# Fitting a minibinder to a PIN domain nuclease

A proline sits in a loop on the target's surface, with two more prolines close behind it and a tryptophan-bearing helix nearby. The target is the PIN domain nuclease of a bacterial toxin-antitoxin system, and the binder is a helical miniprotein of 83 residues.

Target sequence: MRYLLDTHVWLWLQTQPERVSEDVRDRLADGAAQLLLSAASSWEIAIKHALGKLPLPEPPKTYVPSRMRHDSVDGLPVTHAHALHVATLPRHHDDPFDRLIVAQSQLEDIPLVTADPHITRYDVSVVPAV

Starting binder sequence: SEVERLKELIIEATRMFRRGELGPENRALVEELLRLAAKLLSPSDADEFARALRRYVAEPGDPAAFREVGRQFIKVYAIAENQ

In silico complex, binder last:
């Protein structure tokens, strides 16, 4: 079973795993689960760090791949098709990173793990993190 | 606000930490950071943060202490952001 992690859920799993429900943590820990992080999340992390809004103990280009490897999280690249699909999404919220991740979840048919209730308004399979 | 002040201090402390400069010469910054954490976080979160920071200052060459204080900076900032 593949799972696309939104940026906040991935950060919670590293720092505050108890904020993710026990049921979801157990499903993500299943040996048959494949965890994916979008390149859009890496981009979001890099931007927030550069703006002084996300402290990291290492530069993002070291921190993110190292933690992905440690957590057995695979990268999901962003394609032109993913980016252009954003134009078809209704405007349930304004976050461009989240909207791109939603587009990827739809096109790749991968459930999105998120705590944001606005995401359930999109036509995506949602795994509620809380 | 004190929440914004805590966030600012975490960013500054993290910059010093990355340069290997977080230590006794920054005692005032570390004390203010811990004071705000004690005021704004749950007792258990504030305790965890204080222990990690004190352990790192006591043993800055310990890789486990380095990793734990780094984790705590991310965590405490996220908690403050959600205030």
């Amino acid at each position: 079973m593949r799972y696309l992690l939104d940026t906040h859920v991935w950060l919670w799993l590293q720092t505050q795993p108890e904020r993710v429900s026990e049921d979801v943590r157990d499903r993500l820990a299943d040996g048959a689960a494949q965890l994916l992080l979008s390149a859009a999340s890496s981009w979001e992390i890099a931007i927030k760090h550069a703006l002084g809004k996300l402290p990291l103990p290492e530069p993002p280009k070291t921190y993110v791949p190292s933690r992905m490897r440690h957590d057995s999280v695979d990268g999901l690249p962003v394609t032109h098709a993913h980016a252009l699909h954003v134009a078809t999404l209704p405007r349930h919220h304004d976050d461009p990173f989240d909207r791109l991740i939603v587009a990827q979840s739809q096109l790749e048919d991968i459930p999105l793990v998120t705590a944001d209730p606005h995401i359930t308004r999109y036509d995506v399979s949602v795994v509620p993190a809380v | 606000s004190e929440v914004e002040r805590l966030k600012e201090l975490i960013i500054e402390a993290t910059r010093m930490f990355r340069r290997g400069e977080l230590g006794p010469e920054n005692r005032a910054l570390v004390e203010e950071l811990l004071r705000l954490a004690a005021k704004l976080l749950s007792p258990s979160d504030a305790d965890e943060f204080a222990r990690a920071l004190r352990r790192y200052v006591a043993e800055p060459g310990d890789p486990a202490a380095f990793r734990e204080v780094g984790r705590q900076f991310i965590k405490v900032y996220a908690i403050a952001e959600n205030q």

That proline is the target's P55. At the start, I10, I11 and T14 from the binder's first helix rest against it, as does Y77 from the fourth helix, which also reaches the target's T15 and Q16.

Each step below mutates the best design so far and is compared with it. All structures and outcomes are a model's predictions, untested by experiment.

## Step 1: R18F

What does an aromatic ring do in place of the first helix's R18? With R18F, predicted binding is weaker, and the starting design stays.

The arginine hydrogen-bonds to the target's H49 and leans on P57. Phenylalanine cannot make that bond, which may matter, but the model cannot place this variant reliably, so its contacts are unknown.

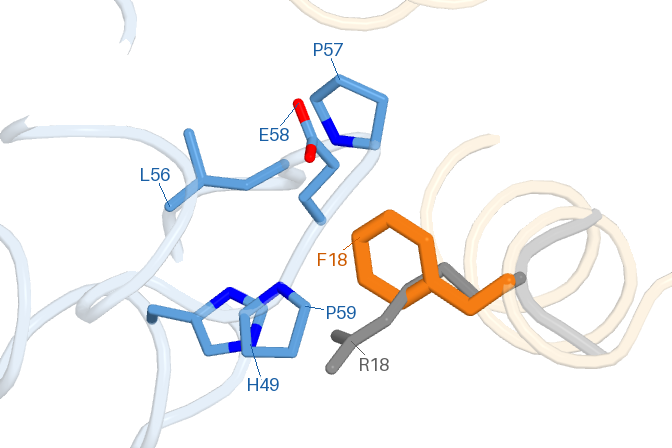
R18F laid onto the earlier design's pose, with the old side chain gray, the new one orange, and target residues including H49 and P57 blue. Only one of the repeated predictions is pictured each time, with dashes for its possible hydrogen bonds; the discussion ignores those that don't recur across predictions.

## Step 2: A78L

How does a larger side chain fare at position 78 in the fourth helix? A78L sends computed binding sharply up and is carried forward.

Alanine only grazes the target's Q16. Leucine comes within light reach of L11, W12, T15 and L54 as well, and the binder's I79 settles against Q16. Leucine probably fills a partly hydrophobic space between the target's helix and loop, though such faint contacts do not fully explain the size of the gain.

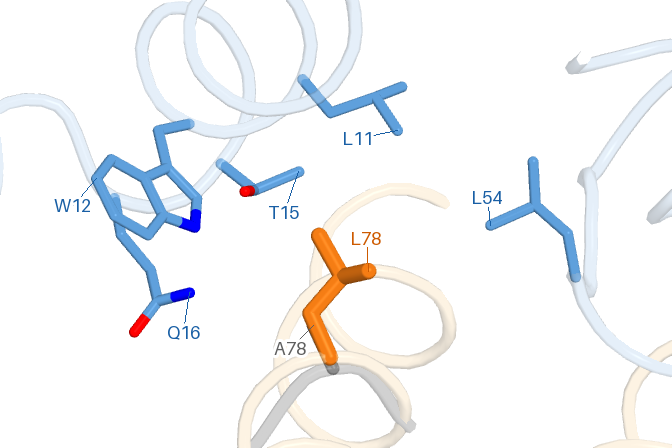
A78L among the target's L11, W12, T15, Q16 and L54.

## Step 3: N82E

What about a negative charge near the binder's C-terminus? N82E scores above the best design so far and is kept.

Asparagine hardly reaches the target's R19, whereas glutamate forms a salt bridge with it. The extra length and complementary charge are the likely reasons for the gain.

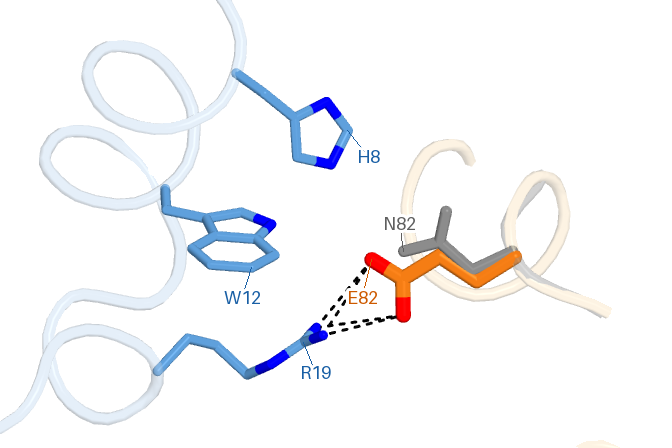
N82E beside the target's H8, W12 and R19.

## Step 4: R18M

Can methionine stand in for the binder's R18? R18M is less likely to bind, by the model, so arginine remains.

Methionine lies along the target's P57, E58 and P59, covering much the same loop as arginine, but the hydrogen bond to H49 is gone. Together with R18F, this suggests that nonpolar bulk cannot replace arginine's polar tip.

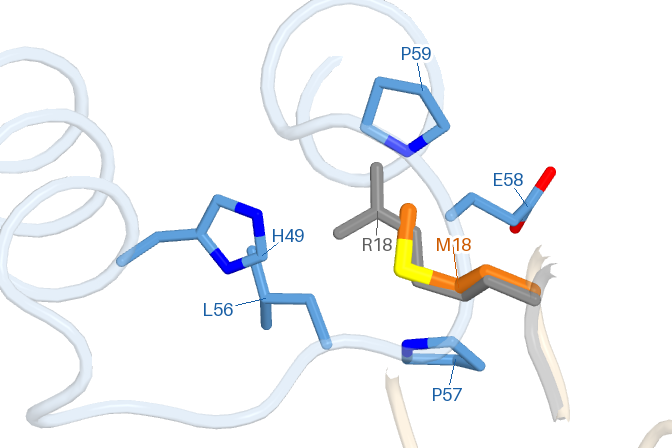
R18M with the target's H49 and the loop from L56 to P59.

## Step 5: R71E

What follows from reversing the charge at binder position 71? R71E scores far below the best design so far and is dropped.

From the fourth helix, arginine rests on the target's T15 and hydrogen-bonds to its backbone. Glutamate merely brushes the target's T15 and R67. It cannot donate a hydrogen bond to a backbone carbonyl, which plausibly accounts for the fall.

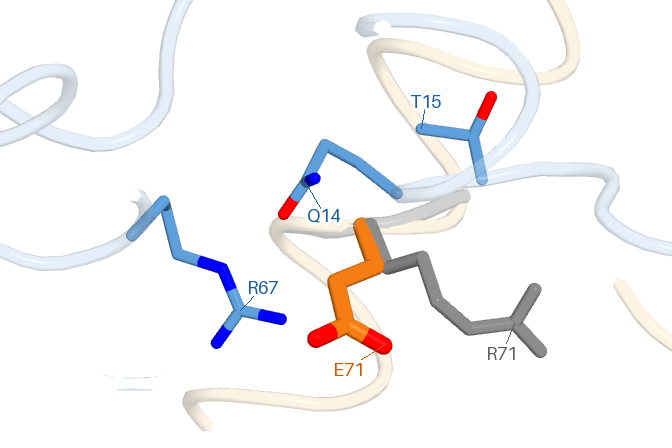
R71E near the target's Q14, T15 and R67.

## Step 6: F73I, Y77L and L78D

How does the fourth helix take F73I, Y77L and L78D together? Computed binding goes down steeply, and none is kept.

Beforehand, Y77 hydrogen-bonds to the backbone of the target's K53 and lies against K53 and P55, while F73 and L78 touch the target only lightly. The variant has no dependable predicted placement. Losing the tyrosine hydroxyl and putting a charge near the target's leucines could both hurt, but their effects cannot be separated.

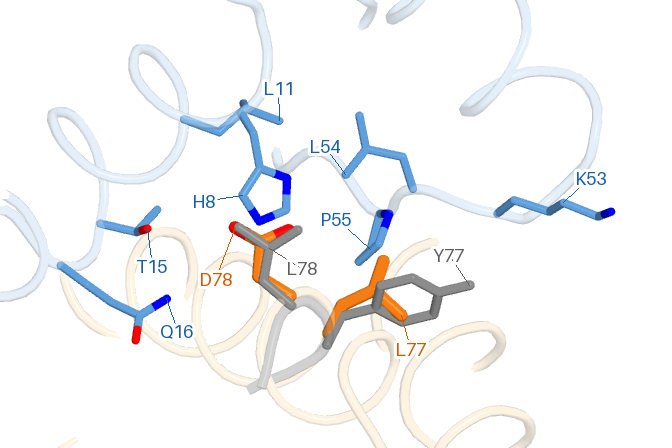
Y77L and L78D laid onto the earlier design's pose, near the target's L11, K53, L54 and P55.

## Step 7: F17M

What if the ring at binder position 17 becomes a flexible chain? Predicted binding is stronger with F17M, which joins the best design so far.

Both side chains sit against the target's P57. The differences appear elsewhere: the binder's I11 now meets the target's L54, and the binder's F66 meets P57. Methionine may let the surrounding side chains fit the loop more closely.

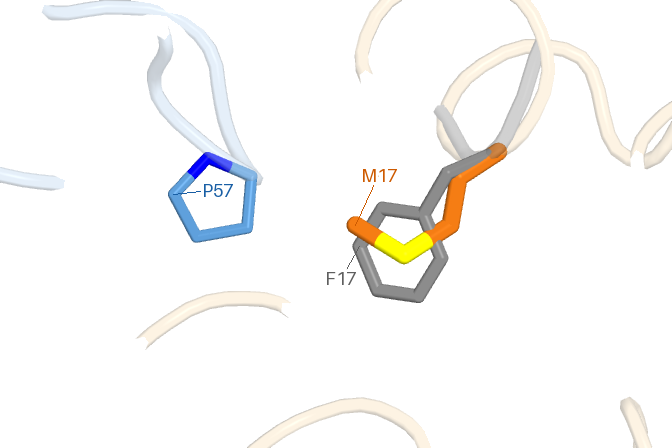
F17M next to the target's P57.

## Step 8: E81K

Does the sign of the charge matter at binder position 81? With E81K, computed binding goes down, so glutamate stays.

This glutamate, late in the fourth helix, just skims the target's K53. Lysine brings a positive charge close to the target's K48, and the binder's I11 loses its contacts with G52 and L54. Repulsion between like charges is a reasonable explanation.

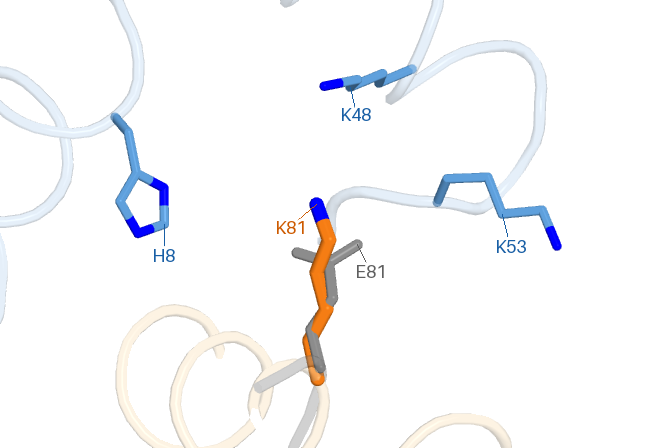
E81K with the target's H8, K48 and K53.

## Step 9: I79L

What comes of moving the side-chain branch at binder position 79? I79L leaves predicted binding about the same, and isoleucine is retained.

In the best design so far, isoleucine makes only glancing contact with the target's Q16. Leucine is similarly loose against Q16 and R19, so there seems to be little here to tell the two shapes apart.

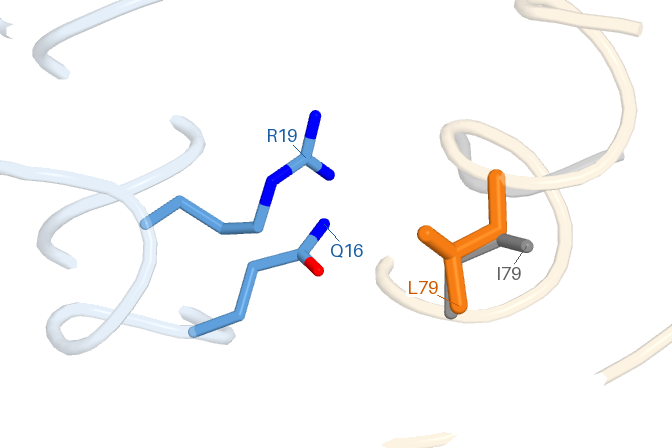
I79L beside the target's Q16 and R19.

## Step 10: M17F, F66L and Y77D

What happens when M17F in the first helix joins F66L and Y77D in the fourth? The variant is far less likely to bind, by the model, and is set aside.

Position 17 still contacts the target's P57, but L66 loses that contact. D77 keeps P55 while giving up both the packing and the backbone hydrogen bond at K53. M17F undoes a favorable mutation, and the other two appear to loosen the hold on the loop, though each one's share is unknown.

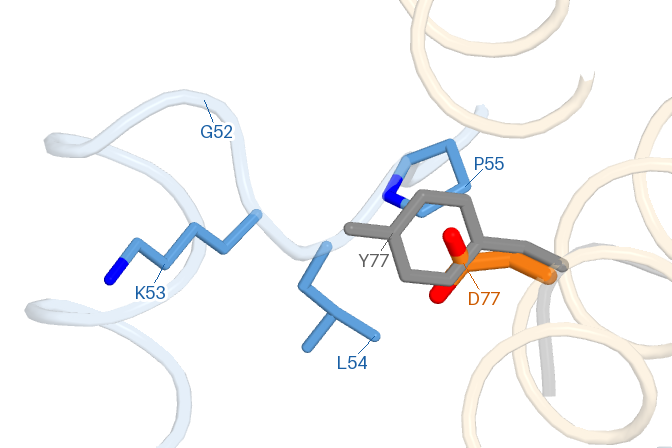
Y77D by the target loop from G52 to P55.

## Step 11: E82M

How does a nonpolar side chain compare with the binder's E82? E82M scores below the best design so far and is not adopted.

Methionine lies against the target's W12 and R19 but cannot form glutamate's salt bridge. A different bridge appears, between the binder's K75 and the target's E18, apparently without making up the loss. Since asparagine also trails glutamate, pairing with R19's charge looks like the main job of position 82.

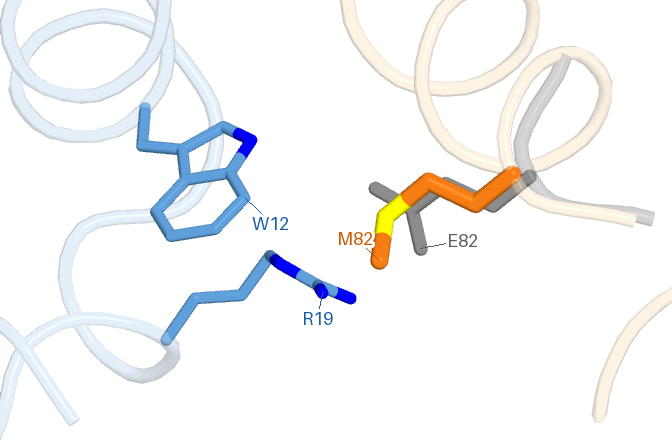
E82M with the target's W12 and R19.

## Step 12: Y77M

What does replacing only the binder's Y77 do? Y77M makes predicted binding weaker, so tyrosine holds its place.

Methionine stays on the target's P55 but loses K53, including the backbone hydrogen bond. Other contacts shift both ways: the binder's I74 trades the target's P57 for L56, and K75 and L78 gain packing while I11 and T14 lose some. Tyrosine probably suits this spot by offering both a ring for the proline and a hydroxyl for the backbone.

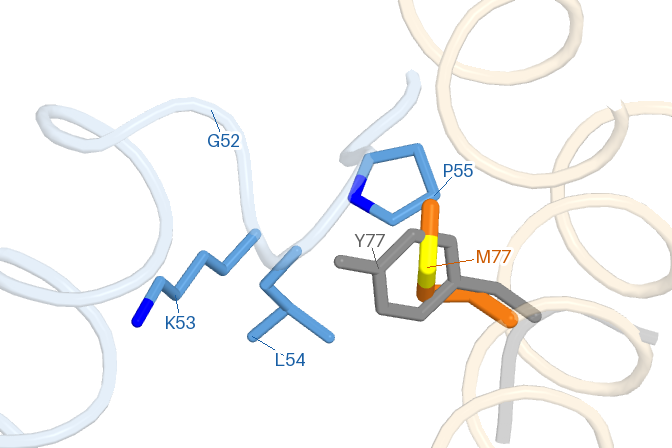
Y77M alongside the target's G52, K53, L54 and P55.

## Step 13: R15L, F66Y and K75L

What is the combined effect of R15L, F66Y and K75L? Computed binding goes up, and all three are carried forward.

In the fourth helix, L75 covers the target's W12, T15 and Q16, where lysine rested on Q16 alone. Y66 keeps phenylalanine's contact with P57 and adds a hydrogen bond to its backbone. In the first helix, position 15 goes from grazing G52 to having no consistent contact.

The binder's R18 also gains contact with E58 and a hydrogen bond to the L56 backbone, while its D45 bonds to Q16. Both packing and polar bonds may contribute, and no single mutation can be credited.

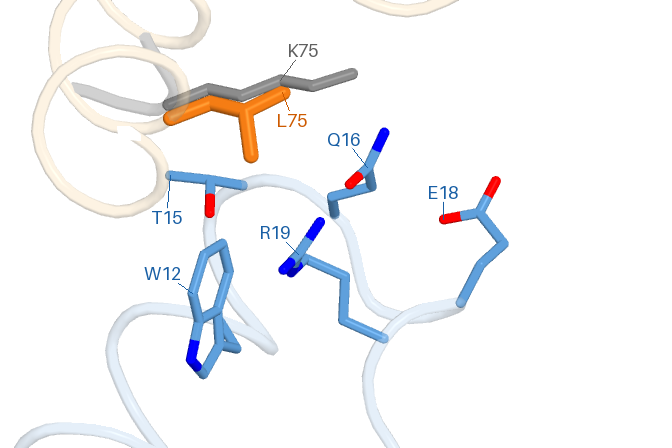
K75L near the target's W12, T15 and Q16.

## Step 14: F73L, Y77R and L78F

Where do F73L, Y77R and L78F leave the design? Predicted binding is much weaker, and the best design so far is unchanged.

Before these mutations, the binder's L78 nestles against the target's L11 and W12, Y77 holds K53 and P55, and F73 skims P55. The model finds no trustworthy arrangement for the variant. Phenylalanine might crowd the target helix, and arginine might be repelled by K53, but neither idea is tested alone.

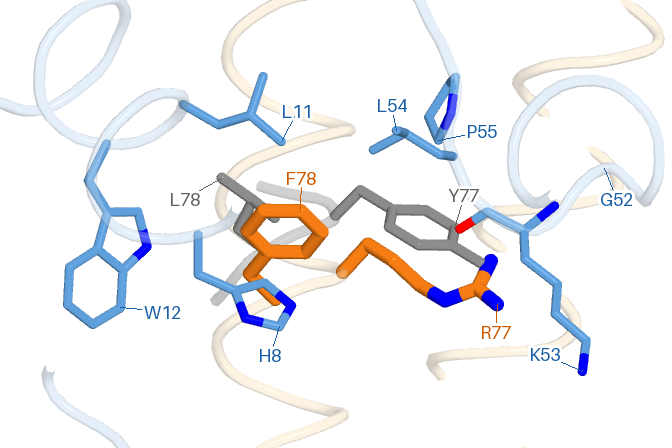
L78F and Y77R laid onto the earlier design's pose, with the target's L11, W12, K53 and P55.

## Step 15: R18D

How does a short, acidic side chain fare at binder position 18? R18D drives computed binding far down, and arginine is kept.

By now arginine hydrogen-bonds to the target's H49 and the L56 backbone while stretching along P57, E58 and P59. Aspartate manages only a faint touch on P57. As with phenylalanine and methionine, the likely problem is the lack of a long side chain ending in hydrogen-bond donors.

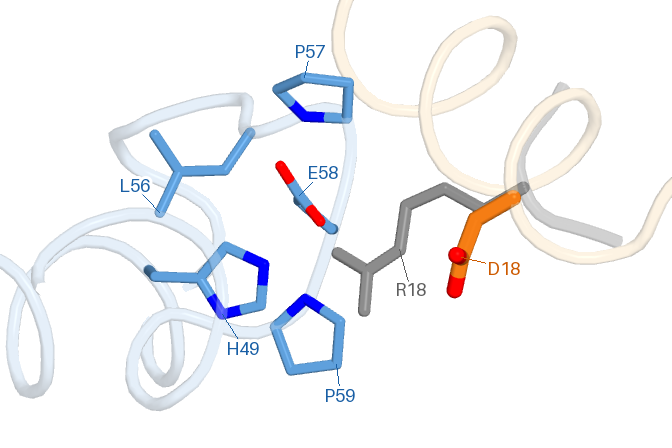
R18D with the target's H49, L56, P57, E58 and P59.

## Step 16: T14I

What changes if the binder's T14 becomes fully nonpolar? T14I scores about level with the best design so far, so threonine stays.

Isoleucine keeps threonine's contacts with the target's P55 and L56 and adds P57, but the binder's M17 loses P57 in turn. The gain and loss may simply cancel.

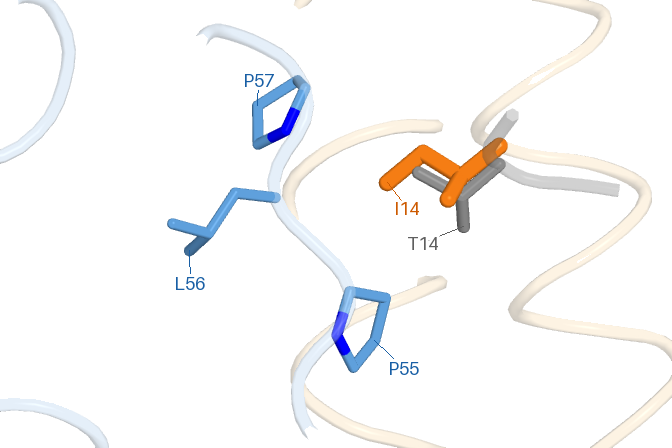
T14I against the target's P55, L56 and P57.

## The overall best: R15L, F17M, F66Y, K75L, A78L and N82E

The design from step 13 scores far above the start, and the model is confident in its interface.

Final binder sequence: SEVERLKELIIEATLMMRRGELGPENRALVEELLRLAAKLLSPSDADEFARALRRYVAEPGDPAAYREVGRQFILVYLIAEEQ

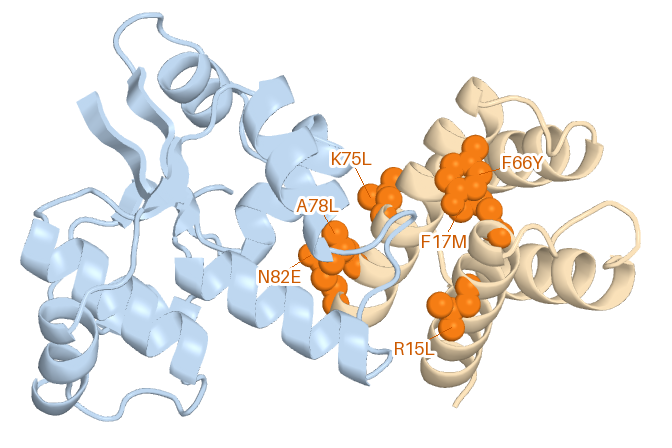
The whole final complex, with the target pale blue, the binder pale orange and the side chains that differ from the start as orange spheres.

## What this target wants from a binder

Along the target's proline-rich loop, the predictions favor packing combined with hydrogen bonds. The binder's I10, I11 and T14 cover P55, and methionine is preferred to phenylalanine at position 17, beside P57. Arginine at 18 reaches H49 and the loop backbone. Tyrosines at 77 and 66 also bond to that backbone, although Y66 is never tested alone.

Along the target's helix, they favor arginine at binder position 71 for the T15 backbone, leucine at 78 for L11 and W12, and glutamate at 82 for R19. The binder's I74, L75 and I79 supply further nonpolar surface.

The model tolerates isoleucine at binder position 14 and leucine at 79. It argues against removing the hydrogen-bond donors at 18, 71 or 77, making 82 neutral, or placing a positive charge at 81 near the target's K48. Among single mutations, acidic side chains at 18 and 71 carry the largest predicted cost.